Scientist: The target is the E3 ubiquitin-protein ligase Topors from Percomorphaceae, possibly just one domain of it: MSAIKVALQHSPKGGRHKTSKAMSAEVSPDSKCPICLDVFHNMSYLDRCLHKFCFRCILEWSKNKPECPLCKQPFRSIYHINSIYH

The starting antibody Fv, numbered sequentially along its heavy chain (HC) and light chain (LC), is: VH: EVQLLESGGGVVQPGGSLRLSCAASGFTLSDSRANWVRQAPGRGLEWVSAILGNGGSTYYADSVKGRFTISRDNSKNTLYLQMNSLRAEDTAVYYCAKRQVYDSSGSGYNLSEYWGQGTLVTVSS VL: DIVMTQSPLSLPVTPGEPASISCRSSQSLLNSDGALLLDWYLQKPGQSPQLLIYLASNRASGVPDRFSGSGSGTDFTLKISRVEAEDVGVYYCMQGFDDLFTFGQGTRLEIK

This is the structural model for those sequences.
């Protein structure tokens, strides 16, 4: 299979992150990684289907099978956003 | 050589307390969600509690909320379940479980879930 | 809480024959990304549970090809194409959709 590229993606979006135990006791199904079932850690996107995973989860996944765990579409690049801490 | 090893089970009277431990080796416990699951003798699996990675948010089944406390000591790579106000219906084998993505040389599959062998808690007078 | 209902609860099977286990959830397990957050477990006699299927249809590491999972929103199926003696045990579905995981009641598969 072709080499998997990892890229940083800078987002101008002004999204706020509220990941404090004191501020929120709930995690929605859309805020969890479908591989490890935890909150997203260094959230990443695949280049074609744009499905989301923890960076480490999808990186380790990609070593065996460079296709999306959700839709099975092949991917070549993993993007993760460096702007989580704005 | 990945292992989870539960300990701390035993016989206790109703209203008593026990602290269960789950020692992890071969991987880091705190990097993502870890769970306690129990199984009463002859019964099915019941999820009990979870602690999430990094931030440490905790969740409990309604049947144990207010009585049980999950915690983690990252320096010892160990998960805990403090069980207070124990009842007969808490009698079960208690498992800890952790899902792992890992490099599996040459296979097409790299997701596993590790479970300990369990520790028995018996609540009886 | 999300209730998970399995059928049948007891499943005697002749070796070499197929088996099918049904699981129904009280609400959809499909998130907005299209993930079906439904897992299947096997507990062999005297053993701890082991993950078989995750995200409704993906086999976990080391799980033979004869196991397959399928489903949609609330209805899920685990199939074994040809049952072998080592497949004896109790099968559980589990939802990982919310933070309060729940298991089905279990289906006991045994050789008749």
């Amino acid at each position: 299979m072709s080499a998997i590229k990892v890229a940083l993606q800078h987002s101008p979006k002004g999204g706020r992150h509220k990941t404090s135990k004191a501020m929120s006791a709930e995690v929605s199904p859309d805020s969890k990684c479908p591989i490890c079932l935890d909150v997203f850690h260094n959230m990443s996107y695949l280049d074609r289907c744009l499905h989301k995973f923890c960076f480490r989860c999808i990186l380790e996944w990609s070593k065996n099978k460079p296709e999306c765990p959700l839709c099975k579409q092949p991917f070549r690049s993993i993007y993760h956003i460096n702007s989580i801490y704005h | 050589e990945v292992q989870l090893l539960e300990s701390g089970g035993g016989v206790v009277q109703p209203g008593g307390s026990l602290r269960l431990s789950c020692a992890a080796s071969g991987f880091t416990l705190s990097d993502s969600r870890a769970n306690w699951v129990r199984q009463a003798p002859g019964r099915g699996l019941e999820w009990v509690s979870a602690i999430l990675g990094n931030g440490g948010s905790t969740y409990y089944a309604d049947s144990v909320k207010g009585r049980f406390t999950i915690s983690r000591d990252n320096s010892k790579n160990t998960l805990y379940l403090q069980m207070n106000s124990l009842r007969a219906e808490d009698t079960a084998v208690y498992y800890c479980a952790k899902r792992q993505v890992y490099d599996s040389s040459g296979s097409g599959y790299n997701l596993s879930e590790y479970w300990g062998q369990g520790t028995l808690v018996t609540v009886s007078s | 809480d999300i209730v998970m209902t399995q059928s049948p609860l007891s499943l005697p099977v002749t070796p070499g024959e197929p088996a099918s286990i049904s699981c129904r959830s009280s609400q959809s397990l499909l998130n907005s990304d299209g993930a079906l957050l439904l897992d299947w477990y096997l507990q062999k006699p005297g053993q701890s549970p082991q993950l078989l299927i995750y995200l409704a249809s993906n086999r976990a590491s080391g799980v033979p090809d004869r196991f397959s999972g399928s489903g949609s929103g609330t209805d899920f199926t685990l199939k074994i194409s040809r049952v072998e003696a080592e497949d004896v045990g109790v099968y559980y579905c589990m939802q990982g959709f919310d933070d309060l995981f729940t298991f089905g009641q279990g289906t006991r598969l045994e050789i008749k």

Colleague: All the structures and binding outcomes here come from a prediction model, not from measurement.

Scientist: The first step is HC G53->P, in CDR-H2. What happens?

Colleague: Predicted binding is far weaker. The glycine's backbone hydrogen bonds to target D38, and with proline the model finds no reliable way to dock the antibody. Proline has no amide hydrogen to donate and restricts the backbone's shape, so it plausibly disrupts that bond or the turn presenting it. The start remains the working design.

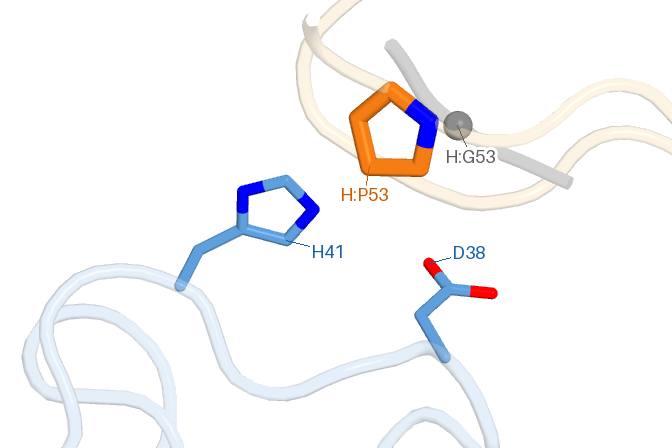
HC G53->P near target D38 and H41, with the old side chain in gray, the new one in orange and target residues in blue. Only one of the repeated predictions is pictured each time, with dashes for its possible hydrogen bonds; only those that persist from model to model count as bonds in the text.

Scientist: What about HC G55->F in the same loop, with LC D99->N in CDR-L3?

Colleague: That variant is far less likely to bind, by the model, and is dropped. HC G55 has no consistent contact with the target, while LC D99 lies against target V27 and hydrogen bonds to its backbone. The variant's placement is too uncertain to read new contacts from. Phenylalanine may strain a turn that needs glycine, but either mutation could be responsible.

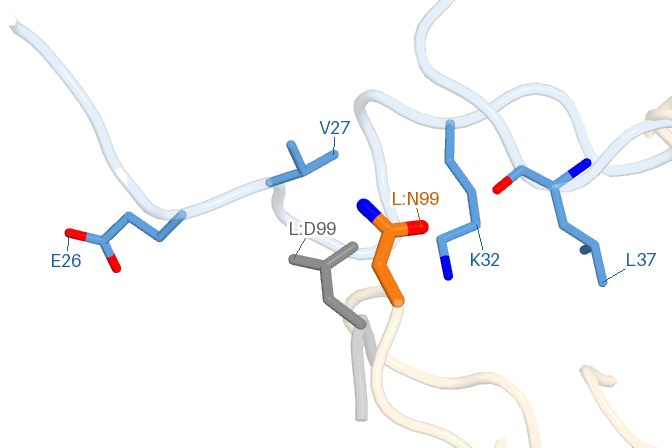
LC D99->N, overlaid on the earlier design's pose, with target E26, V27, K32 and L37.

Scientist: Next come HC G55->D, HC L111->A in CDR-H3, and LC S32->Y in CDR-L1.

Colleague: These rank far worse too, so the working design stays. LC S32 hydrogen bonds to target D30 through both backbone and side chain, a close arrangement that a bulky tyrosine might not reproduce. HC L111 only grazes target I35. Again no trustworthy pose emerges. Both replacements of HC G55 accompany large drops, though neither comes alone.

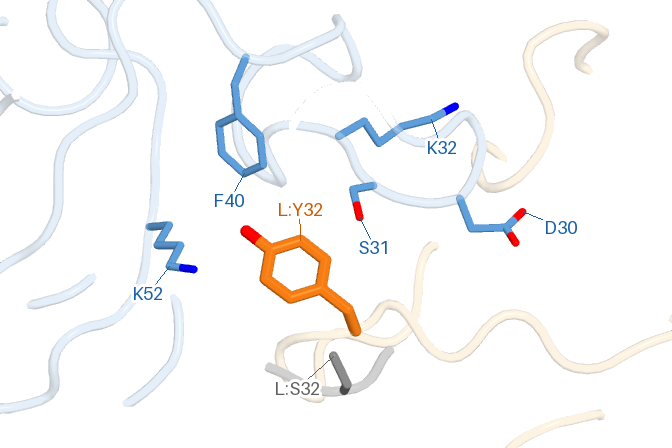
LC S32->Y with target D30, S31, K32, F40 and K52.

Scientist: How do HC L52->W in CDR-H2, HC Y109->A in CDR-H3 and LC G96->S in CDR-L3 fare?

Colleague: The combination is inferior by the score and isn't kept. HC L52 rests against target D38, and tryptophan extends that to target V27 and V39. LC S96 preserves the glycine's backbone bond to target K32 and adds contact with target L37. HC Y109 brushes target N64 and K65, the alanine only N64, and nearby HC N110 loses its bond to the backbone of target E60. The added contact evidently doesn't make up for whatever is disturbed.

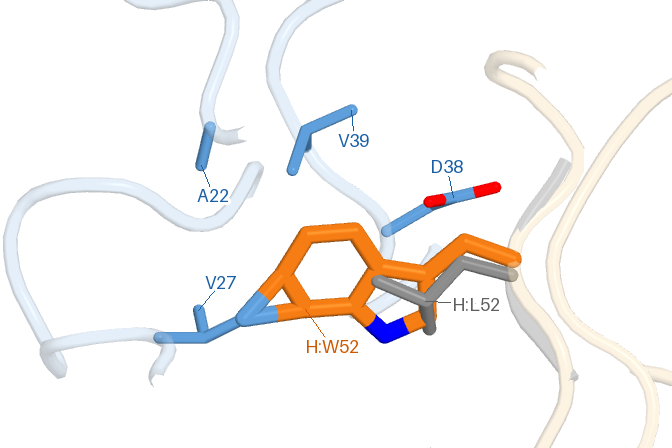
HC L52->W with target A22, V27, D38 and V39.

Scientist: Suppose we take HC R33->N in CDR-H1, HC G108->W in CDR-H3 and LC D33->Q in CDR-L1.

Colleague: They are predicted to weaken binding, and we leave them behind. HC R33 lies against target L37 and D38 and bonds to D38 through its backbone, although its charge sits unfavorably near target K32. LC D33 packs against target H51 and makes a backbone hydrogen bond to it. HC G108 only skims target N64 and K65. The variant has no dependable pose, so I can't say which change matters.

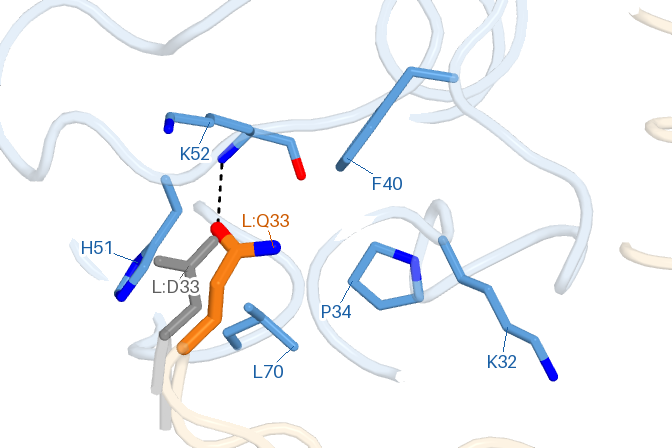
LC D33->Q with target K32, P34, F40, H51, K52 and L70.

Scientist: And HC L52->S, together with LC F97->Y and LC D99->S in CDR-L3?

Colleague: Predicted binding is stronger, and this becomes the working design. HC S52 hardly reaches target D38, where leucine packed. LC Y97 stays against target P29 but lacks the phenylalanine's backbone bond to target K32. LC S99 trades the aspartate's hold on target V27 for light contact with target A25, E26, V27 and K32. Elsewhere, HC N110 loses its bond to target E60, and HC R33 no longer sits close to the like charge of target K32. Relief of that repulsion may help, as may removing an acid near target E26, though the earlier variant with neutral LC N99 fared badly. No single mutation can take the credit.

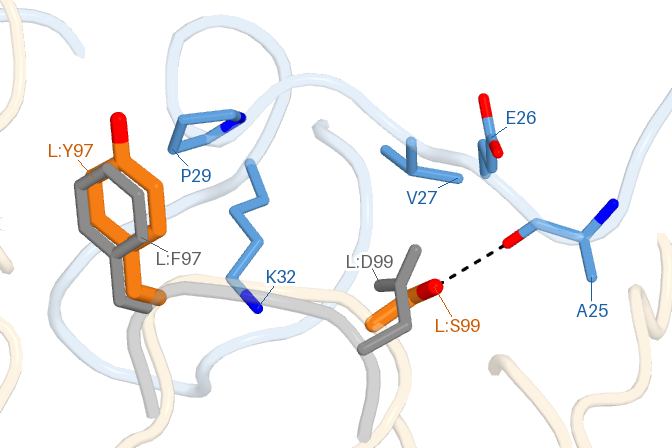
LC D99->S and LC F97->Y with target A25, E26, V27, P29 and K32.

Scientist: What does LC L37->F, in CDR-L1, do by itself?

Colleague: It makes the design more likely to bind, by the model, and is carried forward. Leucine touches target P34, whereas phenylalanine spans target K32, P34 and L37. A broad, nonpolar ring probably suits this surface of proline, leucine and the lysine's hydrocarbon stem. HC N54 loses its packing with target H41, and LC L55 with target L70, yet the net gain belongs to this one mutation.

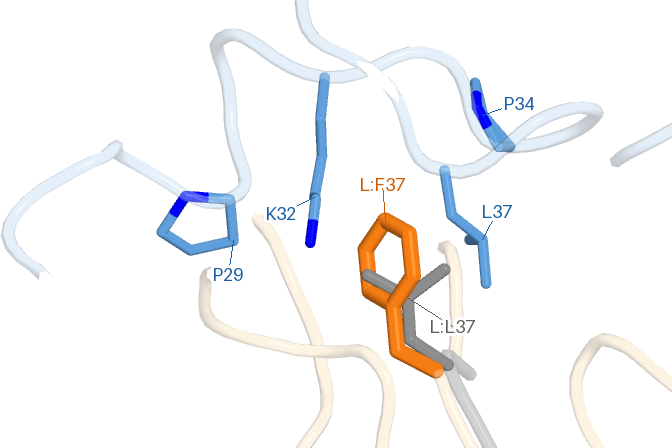
LC L37->F with target P29, K32, P34 and L37.

Scientist: Then we have HC G108->S with LC G96->Q.

Colleague: The pair ranks worse than the working design and is set aside. At HC 108, a faint contact shifts from target N64 to K65. LC Q96 retains the backbone bond to target K32 and reaches target L37, as serine did, while LC F37 picks up target P29. Those contacts don't explain the decline. Perhaps one of these loops needs glycine's flexibility.

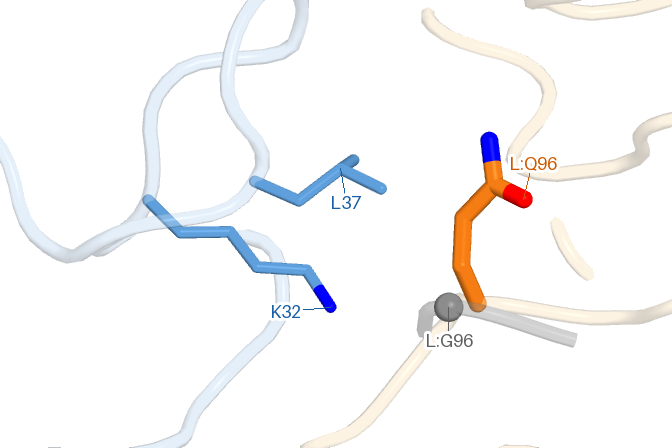
LC G96->Q with target K32 and L37.

Scientist: What follows from HC L111->V, LC F37->Y and, in CDR-L3, LC L100->V?

Colleague: The result is far inferior by the score, so none is kept. LC Y37 meets target K32, P34 and L37 just as phenylalanine does. HC 111 goes from grazing target I35 to packing against target W61, and LC 100 makes no lasting contact either way. Around them, HC R99 loses target L37, LC S32 loses its backbone bond to target D30, and LC D33 shifts its packing from target H51 to L70. New contacts include HC D103 with target K63 and LC Y97's backbone with target K32. The tyrosine hydroxyl may sit poorly on a nonpolar patch, or the valines may reshape their loops.

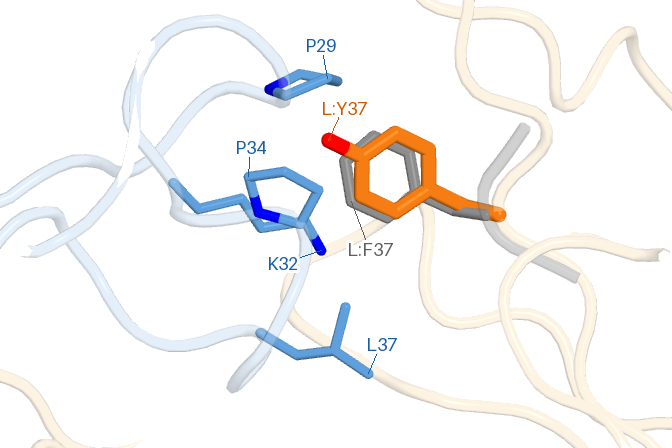
LC F37->Y with target P29, K32, P34 and L37.

Scientist: How about HC Y102->T in CDR-H3 and LC D98->G in CDR-L3?

Colleague: Together they are predicted to strengthen binding, and both join the working design. HC Y102 just brushes target E60, and threonine brushes target N64 instead. LC 98 bonds to target K32 through its backbone before and after, so that bond doesn't need the aspartate side chain. HC N54 regains target H41, and LC F37 adds target P29. The smaller residues may let the loops settle better, but their contributions can't be separated.

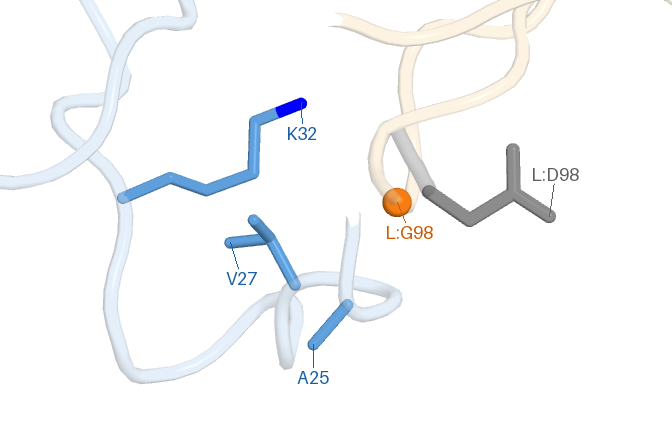
LC D98->G with target A25, V27 and K32.

Scientist: Now consider HC R33->H, HC Y109->T and, in CDR-L3, LC F101->M.

Colleague: Predicted binding is weaker, and the working design stands. HC H33 keeps the arginine's packing and backbone bond with target D38, and LC M101 still meets target L37. The clearest change is at HC 109, where tyrosine by now lies against target W61 and K72, while threonine scarcely reaches target N64. HC N110 also loses its packing with target N64, and LC F37 with target P29. Gains such as a bond from HC S52 to target D38 don't compensate. Losing the tyrosine ring is a plausible cost, consistent with the earlier alanine variant, but it isn't isolated.

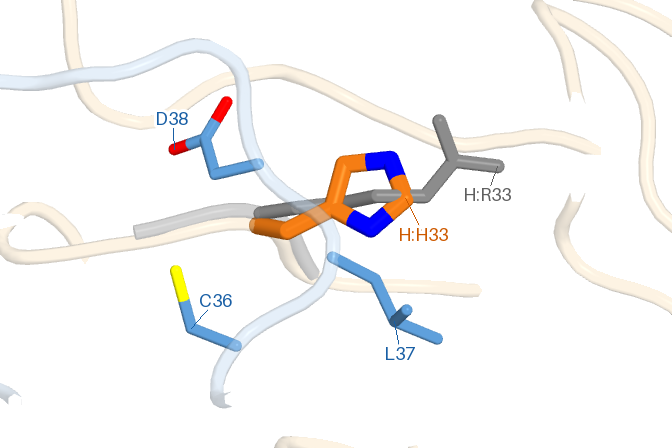
HC R33->H with target C36, L37 and D38.

Scientist: What about HC L29->I in CDR-H1 with HC N54->S in CDR-H2?

Colleague: They rank about the same and aren't adopted. Neither residue at HC 29 engages the target consistently. Serine at HC 54 hydrogen bonds to target H41 and packs against it as asparagine does, suggesting that either small polar side chain serves. HC R99 loses contact with target C36 at no evident cost.

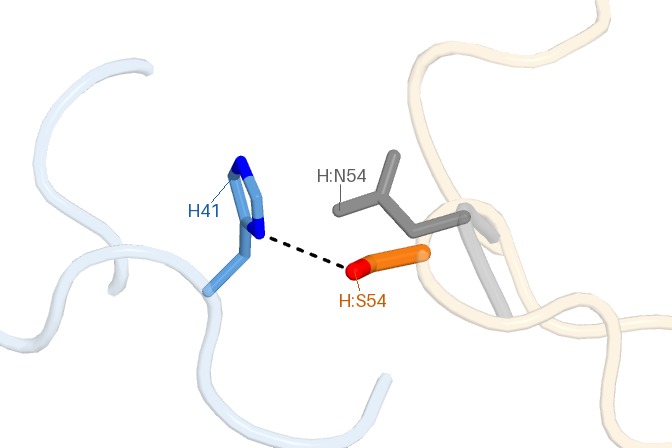
HC N54->S with target H41.

Scientist: And HC S57->K alone, also in CDR-H2?

Colleague: Predicted binding is essentially unchanged, so we keep the serine. Neither side chain holds a steady contact with the target, which probably explains why the added length and charge matter so little.

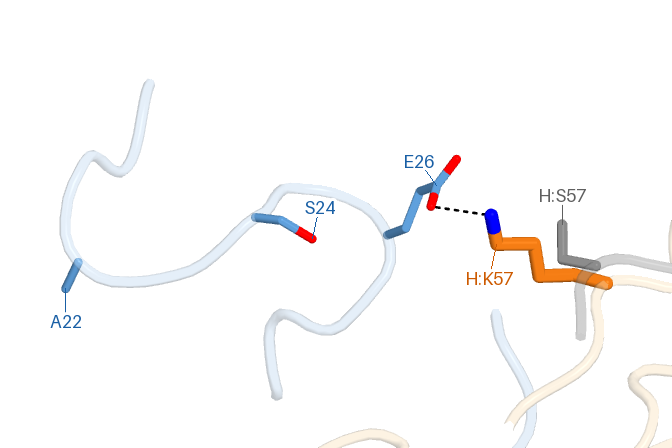
HC S57->K with target A22, S24 and E26.

Scientist: What if HC N54->S and HC S57->K come together, with HC S107->G in CDR-H3?

Colleague: That is roughly level by the score, and the working design is unchanged. HC S54 again maintains the interaction with target H41, while HC 57 and 107 have no stable contact before or after. HC R99 again loses target C36. Combining the tolerated mutations reveals no hidden benefit.

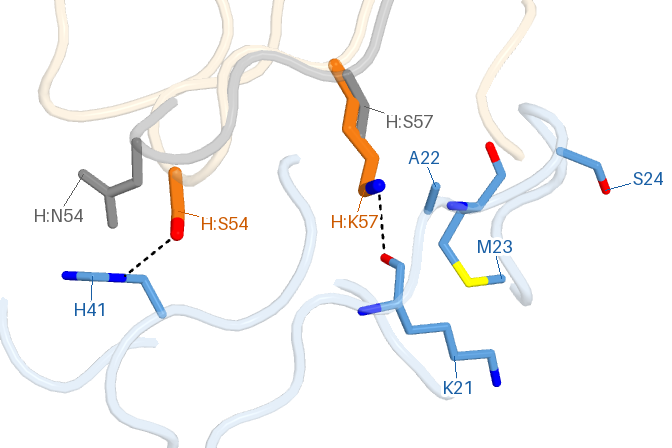
HC N54->S and HC S57->K with target K21, A22, M23, S24 and H41.

Scientist: How do HC T58->G in CDR-H2, HC R99->K in CDR-H3 and LC G96->D do?

Colleague: That variant is less likely to bind, by the model, and is dropped. HC 58 gives up a slight touch on target S24. Arginine at HC 99 covers target C36 and L37, lysine only L37, and HC N54 loses its packing with target H41. Losing C36 seemed harmless earlier, so it is a weak explanation. LC D96 keeps the backbone bond to target K32 and adds target L37. Every replacement of LC G96 makes that contact and appears in a poorer design, hinting at crowding, although each comes with other mutations.

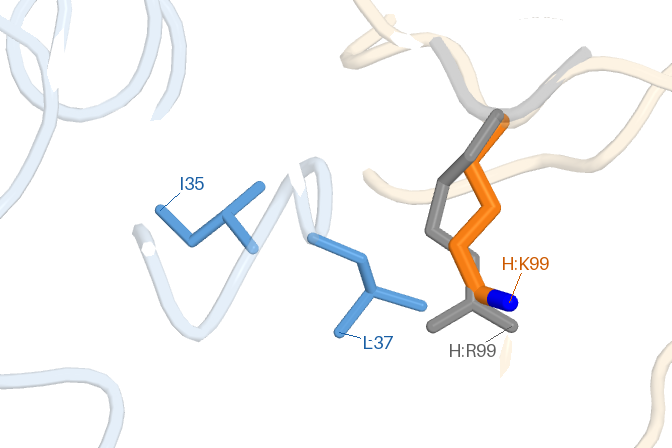
HC R99->K with target I35 and L37, the old binder overlaid on the new pose.

Scientist: Which design is best overall?

Colleague: The one carrying HC L52->S and Y102->T with LC L37->F, F97->Y, D98->G and D99->S. It ranks far better than the start, and its predicted interface is confident.

Its sequence is: VH: EVQLLESGGGVVQPGGSLRLSCAASGFTLSDSRANWVRQAPGRGLEWVSAISGNGGSTYYADSVKGRFTISRDNSKNTLYLQMNSLRAEDTAVYYCAKRQVTDSSGSGYNLSEYWGQGTLVTVSS VL: DIVMTQSPLSLPVTPGEPASISCRSSQSLLNSDGALFLDWYLQKPGQSPQLLIYLASNRASGVPDRFSGSGSGTDFTLKISRVEAEDVGVYYCMQGYGSLFTFGQGTRLEIK

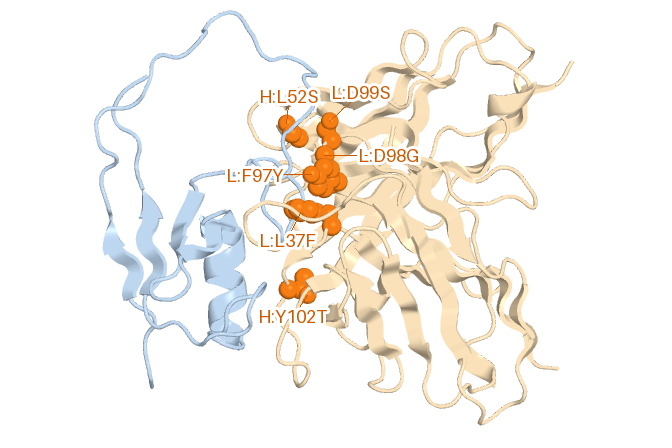
The whole final complex, with the target in pale blue, the binder in pale orange and side chains that differ from the start as orange spheres.

Scientist: So what does this target want from a binder?

Colleague: The predictions favor nonpolar cover for the target's loop around P29, P34 and L37. Phenylalanine at LC 37 is the best-supported gain, and LC Y97, LC F101 and HC R99 pack on the same region. Backbone hydrogen bonds hold either side, from HC R33 and G53 to target D38 and from LC G96 and G98 to target K32. Small polar side chains suit LC 32, facing target D30, and HC 54, facing target H41. LC D33 pairs with target K52, and the aromatic HC Y109 and LC Y54 cover target W61.

The predictions also lean toward small residues at HC 52 and 102 and at LC 98 and 99, though those arrive in groups. They argue most clearly against proline at HC 53. More tentatively, avoid replacing the glycines at HC 55, HC 108 and LC 96, shortening HC L111, losing the ring at HC 109, or adding a hydroxyl at LC 37. Extra contact alone doesn't reliably bring stronger predicted binding here.